Mutating an antibody Fv against a Trichomonas vaginalis C2 domain containing protein

A lysine stood out in the binding site, a positive charge set in a run of mostly hydrophobic residues. It belonged to the target, a C2 domain containing protein from Trichomonas vaginalis, of which the sequence below may be a single domain. Every structure and every effect on binding described here was computed by a model, and none was measured.

Target: MSKLQVVVMEARGVPKVDVVGWSDPYVQVKVNDGKVVETKVRKNEKNPVWDKRFQFNATSKDTLHLRLMDKDAISKDDPIGEIVIPLGSFKVGEFQCAWFPVKLYPDVKPDKTPCQIRLLIELLP

Starting Fv: VH: EVQLVESGGGLVQPGGSLRLSCAASGLTVRKNWMSWVRQAPGKGLEWVSVFDTSWGNINADSVKGRFTISRDNSKNTLYLQMNSLRAEDTAVYYCARERSFYAFDVWGQGTTVTVSS VL: DIQMTQSPSSLSASVGDRVTITCRASQSIIGLLNWYQQKPGKAPKLLIYAASKLQSGVPSRFSGSGSGTDFTLTISSLQPEDFAIYYCQETNIFTFKSTFGPGTKVDIK

Computed backbone of the complex, before any changes:
């Protein structure tokens, strides 16, 4: 039975969703249709750092889904974009640390810097 | 009911230009990832372009530098500007909405482009 | 870039048959593979997304499986309305470019 470790390390180029200031970003994480877990909110950050470790039961047949969100104190939180990573390209015991591009939702105005999340991903025995 | 309706196809000579339109109803173009997909007569499906909010468009290599995807959110319409047309661009062109997981779950009926002298 | 093949390119089958169609990628593509049905003169219709998830409104006789480079679409008991061309499709998660397979034609035997 494989376990998946994911560290949601940091992001860069997070778009502004408010008129004033930067977004309040956090990341939602799930495997397939499983339970959603979240990082803490980083207030007013274009380049947030979370360094949050998550662990899941998962196999190479599963899909890791991340959703970048902006916390809104008054209304529903604004989705910024998503990253969808099928686990089939990972070998058990393989450690991957890379910047993954965020596919911005179509109503999000991009920053000049591409929006990316730095992830550490390891599929364990 | 969600509907996508393509228009603007026709007969054009090599080297010519056409602009295709995709009018959306029941969905908002501003809030949905949208692509163009084409199918040459008797051939398979070929993805052409997707609108990317960061760069305006992402194109297949076969049309790079010649085609430009765009949108007009006030008219709820997606566009494909096709320049320097070639015989191999002859196809039915579909507008499609991409859902999560990069799947095309809503398609228009298509509009036919014929490039011949 | 990822190249896709499908096997077989065509097949003939009878109503009630179990039909299996394979899609192969030139390198591991991770299970973002989707399946479409297209009937003559019609737009494609999404059947399966994320390798194995059934699109809403699609009959349960359709199923998908696979990971890495090899993916399978299965029709458990072929019906008269299932005679069509079936396409697989993937999207590169780093470039957001999509690629369709060449198609598999399912004909009446």
């Amino acid at each position: 039975m494989s376990k998946l470790q994911v560290v949601v390390m940091e992001a860069r180029g997070v778009p502004k969703v408010d008129v004033v200031g930067w977004s309040d970003p956090y990341v939602q994480v799930k495997v397939n249709d499983g339970k959603v877990v979240e990082t803490k909110v980083r207030k007013n950050e274009k380049n947030p750092v979370w360094d949050k470790r998550f662990q899941f039961n998962a196999t190479s047949k599963d899909t890791l889904h991340l959703r970048l969100m902006d916390k809104d104190a008054i209304s529903k939180d604004d989705p910024i974009g998503e990253i969808v990573i099928p686990l089939g390209s990972f070998k058990v015991g393989e450690f991957q640390c890379a910047w993954f591009p965020v596919k911005l939702y179509p109503d999000v105005k991009p920053d000049k810097t591409p929006c990316q999340i730095r992830l550490l991903i390891e599929l364990l025995p | 009911e969600v509907q996508l309706v393509e228009s603007g196809g026709g007969l054009v000579q090599p080297g010519g230009s056409l602009r295709l339109s995709c009018a959306a109803s029941g969905l908002t173009v501003r809030k949905n990832w949208m692509s163009w997909v084409r199918q040459a007569p008797g051939k398979g499906l070929e993805w052409v372009s997707v609108f990317d909010t960061s760069w305006g468009n992402i194109n297949a290599d076969s049309v790079k530098g010649r085609f430009t995807i765009s949108r007009d959110n006030s008219k709820n319409t997606l566009y494909l500007q096709m320049n320097s047309l070639r015989a191999e661009d002859t196809a039915v062109y579909y507008c499609a909405r991409e859902r999560s997981f990069y799947a095309f779950d809503v398609w228009g009926q298509g509009t036919t482009v014929t490039v011949s002298s | 870039d990822i190249q896709m093949t499908q096997s077989p390119s065509s097949l003939s089958a009878s109503v009630g048959d179990r039909v299996t169609i394979t899609c192969r990628a030139s390198q591991s593509i991770i299970g973002l593979l989707n399946w479409y049905q297209q009937k003559p003169g019609k737009a494609p219709k999404l059947l399966i997304y994320a390798a194995s998830k059934l699109q809403s409104g699609v009959p349960s006789r359709f199923s998908g499986s696979g990971s890495g480079t090899d993916f399978t679409l299965t029709i458990s008991s072929l019906q008269p309305e299932d005679f069509a061309i079936y396409y697989c499709q993937e999207t590169n998660i780093f470039t957001f470019k999509s690629t369709f397979g060449p198609g598999t034609k399912v004909d009446i035997k």

Numbering is sequential along each chain. Binder residues are marked VH or VL, and unmarked residues belong to the target.

At the start, that lysine, Lys103, formed a salt bridge with VH Glu98 and lay against VH Trp33, VH Tyr102 and VL Phe96. Other binder residues covered Val84, Pro86, Phe100 and Pro101. Each variant was made from the working design, the best found up to that point.

1. VH K31G made the Fv less likely to bind, by the model. VH Lys31 had rested against Asp107, whereas glycine only grazed Pro106. Removing a positive side chain from beside an acidic one may have been the cost, or glycine may have loosened CDR-H1. The lysine was kept.

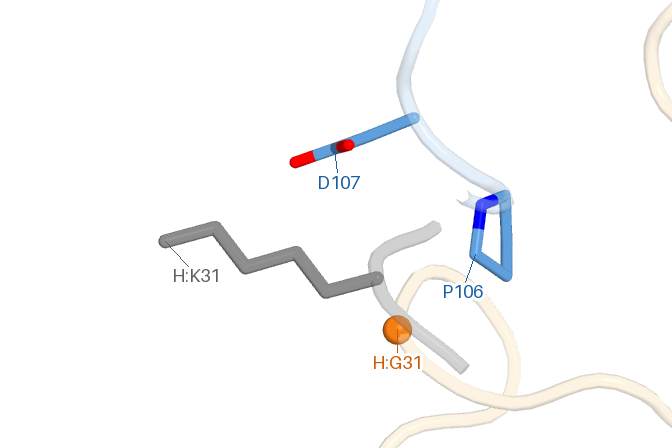
VH K31G beside Pro106 and Asp107, with the old side chain in gray, the new in orange and target residues in blue. In every panel, a dashed line is a polar contact in that particular model; the text follows the consensus of the predictions, so the two can differ.

2. With VH K31W, predicted binding became far less likely. The model could not place this variant reliably, so there were no new contacts to compare with the lysine's packing on Asp107. Tryptophan may have fitted poorly there, but the cause remained unclear. The mutation was discarded.

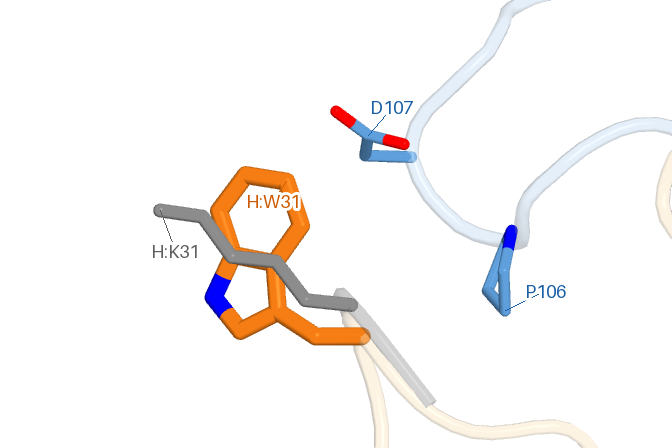
VH K31W with target Pro106 and Asp107.

3. VL I29V left the modelled chance of binding about the same. A glancing contact with Pro86 became one with Ser89, suggesting that little depended on the missing methyl group. Elsewhere, VH Thr53 gained a hydrogen bond to the Val108 backbone and contact with Pro110, while VH Ser100 lost its bond to Glu82. The working design did not change.

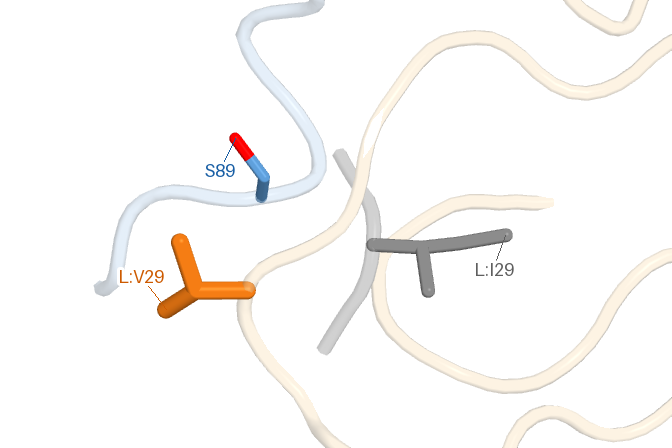
VL I29V near target Ser89, with the old binder laid onto the new pose.

4. VH N32R with VL I30L, L32V and F96S gave a variant far less likely to bind, by the model. VL Leu30 reached Phe90 and Phe100, and VH Arg32 remained peripheral. However, VL Val32 kept Pro86 but lost Val84, VL Ser96 gave up the phenyl ring's packing on Pro101 and Lys103, and VL Lys53 lost its salt bridge to Asp33. Reduced hydrophobic cover plausibly contributed, though no mutation could be singled out. None was kept.

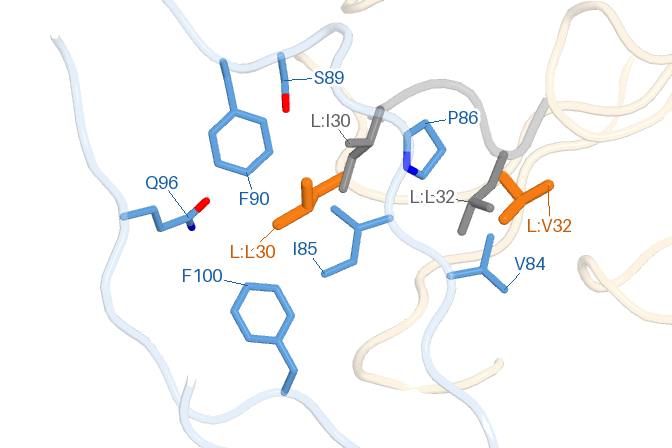
VL I30L and L32V near target Val84, Pro86, Phe90 and Phe100, with the old binder laid onto the new pose.

5. Together, VL I30E, I93T and F94M lowered the predicted likelihood of binding. VL Glu30 met Pro86 and Gly88, VL Thr93 hydrogen-bonded to the Val84 backbone, and VL Met94 still covered Phe100 and Pro101. Meanwhile VH Trp33 lost its packing on Leu104, VH Ser100 its bond to Glu82, and VH Phe101 its contact with Val84. These losses may have outweighed the gains, and the variant was dropped.

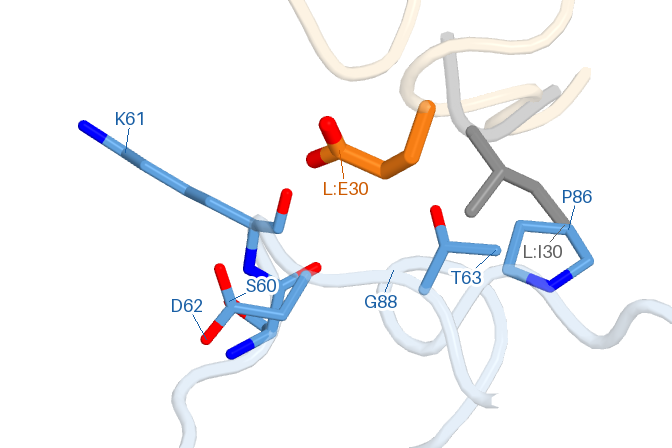
VL I30E near target Thr63, Pro86 and Gly88, with the old binder laid onto the new pose.

6. VL K53N was far less likely to bind, according to the model. The lysine had paired with Asp33, while the shorter, neutral asparagine found no lasting partner. The salt bridge may therefore have helped to hold this version of the interface together. The starting Fv remained the working design.

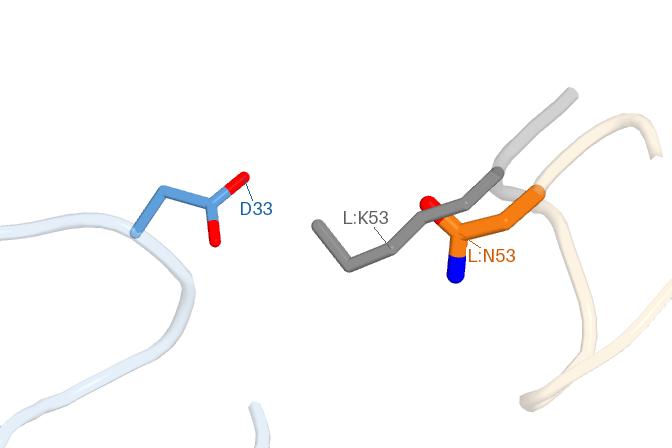
VL K53N with target Asp33.

7. VH W33L sharply reduced the modelled chance of binding. The tryptophan had lain against Glu82 and the stretch from Lys103 to Pro106, hydrogen-bonding to the Leu104 backbone. With leucine, no dependable arrangement of the complex emerged. Leucine has neither the broad indole face nor its NH donor, which probably explained the loss. The tryptophan stayed.

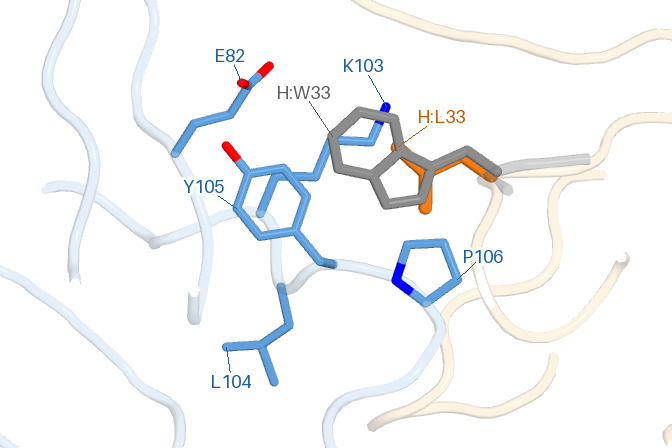
VH W33L laid onto the earlier design's pose, with target Glu82 and Lys103 to Pro106.

8. The variant carrying VH S54N, VH Y102S and VL G31N was less likely to bind, by the model. VH Asn54 hydrogen-bonded to the backbones of Val102 and Cys115 and leaned on Leu104, while VL Asn31 stayed marginal. VH Ser102, however, could not reproduce the tyrosine's packing on Val84 and Lys103. VL Leu32 also left Val84, and the Asp33 salt bridge broke. Losing the ring may have masked useful new bonds, but the whole set was discarded.

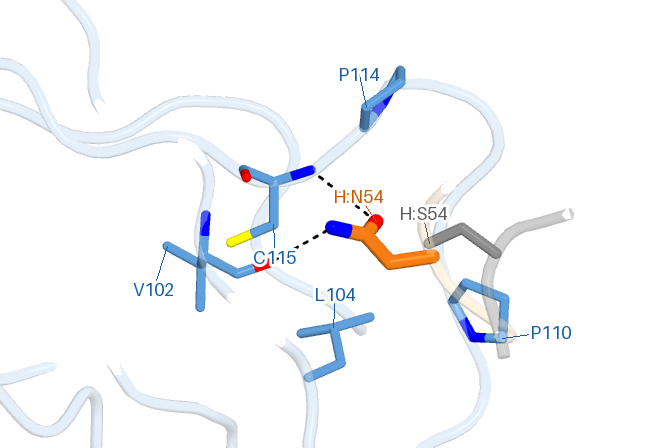
VH S54N with target Val102, Leu104 and Cys115.

9. The variant carrying VH W55R, F101Y and Y102W was more likely to bind, by the model, and became the working design. VH Tyr101 kept Val84, reached Thr63 and His65, and hydrogen-bonded to the histidine. VH Trp102 retained Lys103, VH Arg55 only skimmed Pro101, and VH Thr53 engaged Val108 and Pro110. The added hydroxyl was a plausible contributor, though it was not tested alone. The gain came despite losing the VH Ser100 bond to Glu82 and the VL Lys53 bridge to Asp33, so that bridge was not always needed.

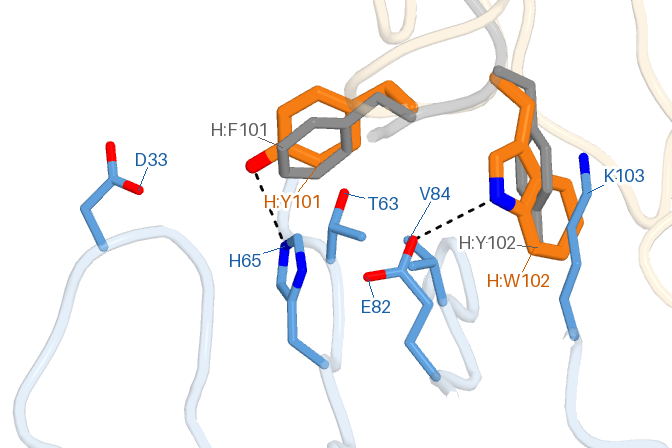
VH F101Y and Y102W with target Thr63, His65, Val84 and Lys103.

10. Combining VH K31E and D52Q with VL G31V and K53T made predicted binding far less likely. The replaced residues had made only faint contact with the target, and the variant could not be positioned reliably, so the contacts offered no explanation. Repulsion between VH Glu31 and Asp107 was one possibility. None was carried forward.

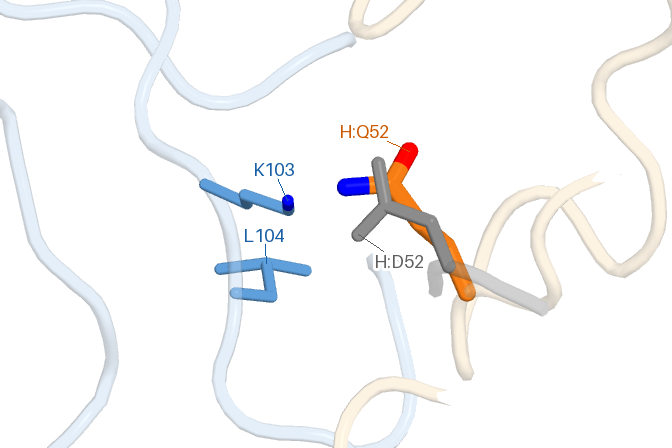
VH D52Q laid onto the earlier design's pose, with target Lys103 and Leu104.

11. VH R99G raised the modelled likelihood of binding and entered the working design. Neither arginine nor glycine made a consistent target contact in this comparison, so the effect was presumably indirect. Glycine may have allowed CDR-H3 a better backbone shape, or removing a positive charge may have eased the approach to Lys103.

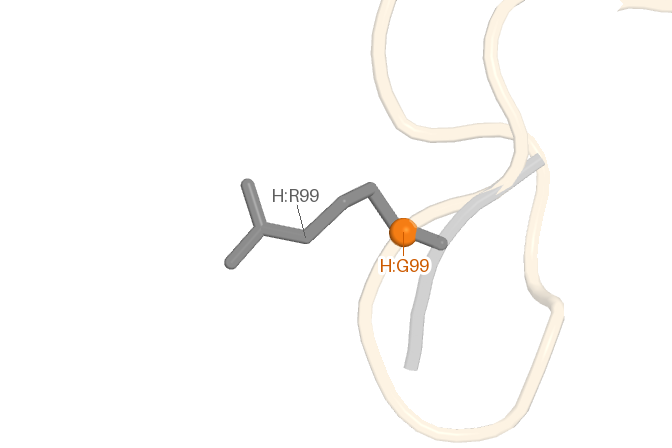
VH R99G, with no target residue close enough to be drawn.

12. After VH R55L, the model found binding about as likely as before. Neither side chain held on to the target, although VH Thr53 gained a hydrogen bond to the Tyr105 backbone. Indifference to a charged or a hydrophobic residue suggested a position outside the working surface. The arginine remained.

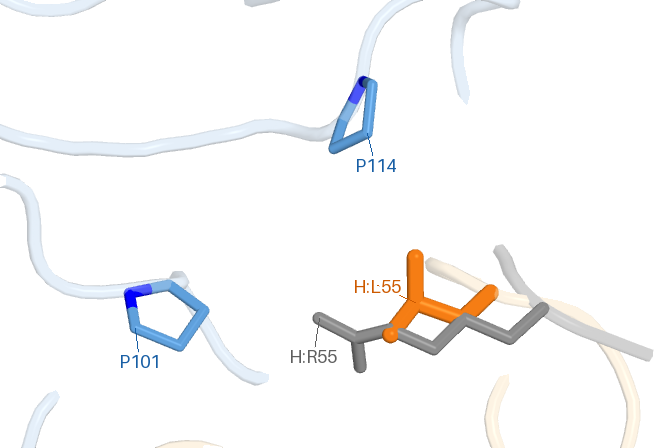
VH R55L with target Pro101 and Pro114.

13. VH R30Y and S54Y, together with VL I30S, made binding less likely in the model. VH Tyr30 still lay against Asp107 but lacked the arginine's backbone-to-backbone hydrogen bond. VH Tyr54 spread across Val108, Lys109 and Pro110, and VL Ser30 stayed peripheral. VH Thr53 and VH Arg71 lost their bonds to the Val108 and Pro106 backbones, and VL Ile93 left Ile85. The extra aromatic packing apparently did not repay those losses, and the variant was set aside.

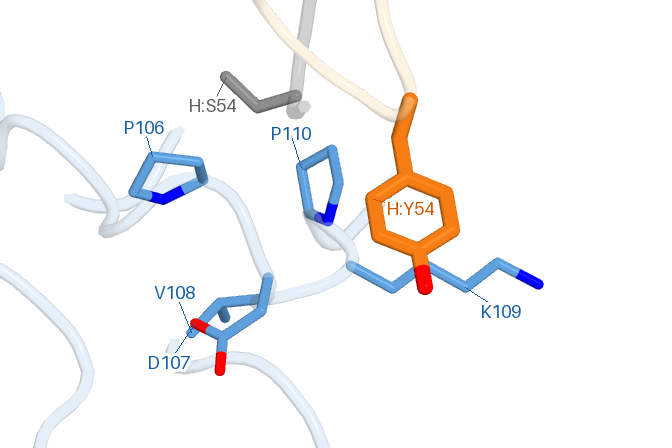
VH S54Y near target Val108, Lys109 and Pro110, with the old binder laid onto the new pose.

14. VH V29P, S54N and W102F, together with VL L32F, made binding more likely in the model, and all were carried forward. VH Pro29 met Asp107, while VH Arg30 gave up its packing and backbone bond there for contact with Pro79 and Tyr105. VH Asn54 again bonded to the Val102 and Cys115 backbones. VL Phe32 added Thr63 and Ile85 to the leucine's contacts with Val84 and Pro86. VH Phe102 lost the Glu82 and Val84 contacts that tryptophan had by then acquired but, unlike the serine of variant 8, kept a ring on Lys103. That may have let the asparagine's bonds pay off, although the credit could not be divided.

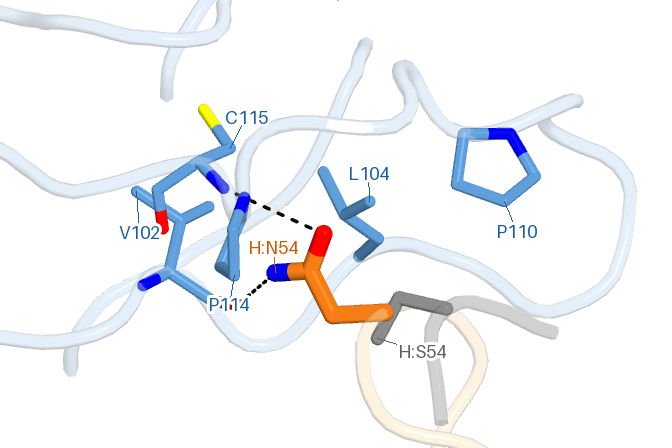
VH S54N with target Val102, Leu104, Pro114 and Cys115.

15. VH K31Y made little difference to the predicted chance of binding. The lysine now lay against Tyr105, and tyrosine did likewise, while VH Arg30 took over Asp107 from VH Pro29. An aromatic ring was thus tolerated in this setting, so variant 2 had not established a general rule against bulk. The mutation was not adopted.

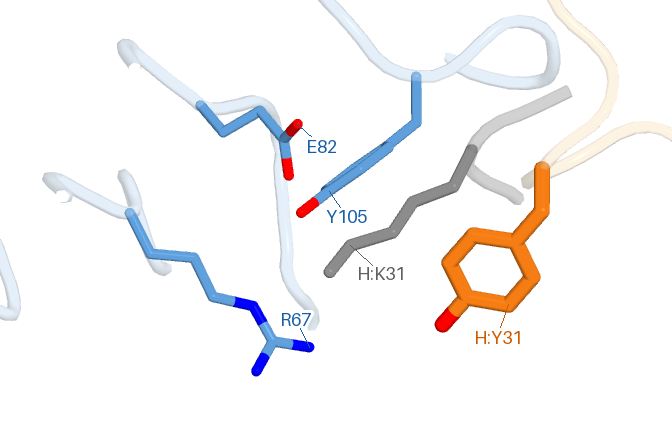
VH K31Y with target Arg67, Glu82 and Tyr105.

16. VH T53V was about as likely to bind as the working design, by the model. Threonine had hydrogen-bonded to the Leu104 and Tyr105 backbones. Valine, similar in shape but without a hydroxyl, nestled against Leu104, Pro106 and Pro110. Hydrophobic contact seemed to compensate for the missing bonds. The threonine was retained.

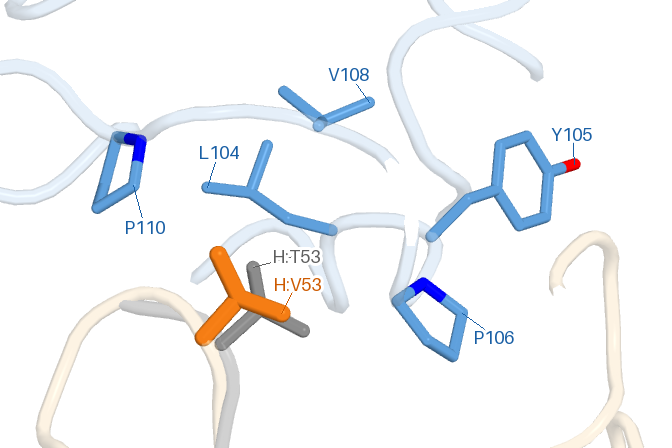
VH T53V with target Leu104, Tyr105, Pro106 and Pro110.

17. With VH T53H, R55S and S100Y plus VL F96N, the Fv was predicted to be far less likely to bind. VH His53 exchanged Leu104 and Tyr105 for Val108 and Pro110, VH Tyr100 lost the serine's restored bond to Glu82, and VH Ser55 found no partner. VL Asn96 hydrogen-bonded to Lys103 but lost the ring's packing there and on Pro101. As in variant 4, a large drop accompanied removal of VL Phe96, but other mutations clouded the cause. The variant was rejected.

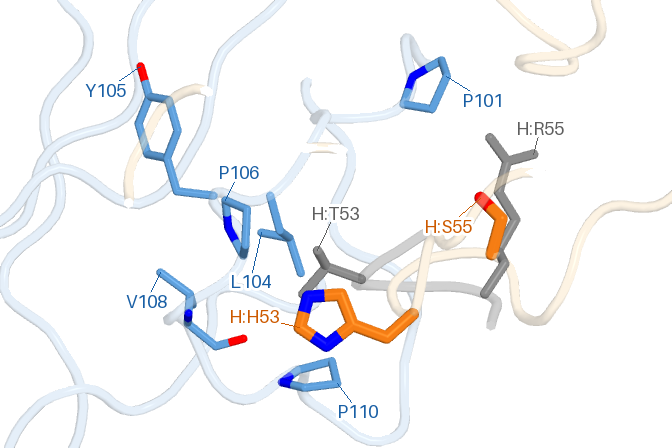
VH T53H and R55S with target Pro101, Leu104, Tyr105, Val108 and Pro110.

The best design was variant 14, which the model found far more likely to bind than the starting Fv. Relative to the start, it carried VH V29P, S54N, W55R, R99G, F101Y and Y102F, and VL L32F, and its interface was predicted with confidence.

Final Fv: VH: EVQLVESGGGLVQPGGSLRLSCAASGLTPRKNWMSWVRQAPGKGLEWVSVFDTNRGNINADSVKGRFTISRDNSKNTLYLQMNSLRAEDTAVYYCAREGSYFAFDVWGQGTTVTVSS VL: DIQMTQSPSSLSASVGDRVTITCRASQSIIGFLNWYQQKPGKAPKLLIYAASKLQSGVPSRFSGSGSGTDFTLTISSLQPEDFAIYYCQETNIFTFKSTFGPGTKVDIK

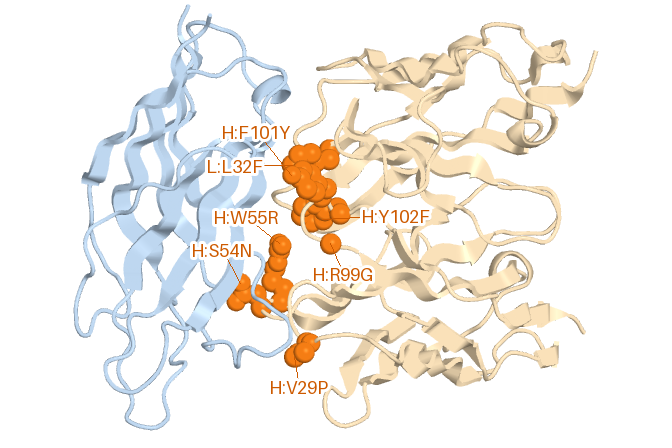
The whole final complex, with the target in pale blue, the binder in pale orange and side chains that differ from the start as orange spheres.

The predictions favored an aromatic enclosure for Lys103, built from VH Trp33, VL Phe96 and a ring at VH position 102. VH Glu98 supplied the opposite charge, and in the final complex the VH Gly99 backbone also hydrogen-bonded to the lysine. Of these residues, VH Trp33 and VH Gly99 had the firmest support, since each position was tested alone.

Around that core, the model favored hydrophobic cover from Val84 to Pro86 and over Phe100 and Pro101, provided by VL Phe32, VL Ile93, VL Phe94 and VH Tyr101, which also bonded to His65. Small polar side chains suited VH position 54, where asparagine reached the target backbone, and VH position 100, where serine met Glu82. These preferences were inferred from combined mutations.

Some substitution was tolerated at VH positions 53 and 55 and VL position 29. The predictions argued against glycine or tryptophan at VH position 31 and asparagine at VL position 53, at least in the starting Fv, and against trading the rings around Lys103 for smaller, nonaromatic side chains.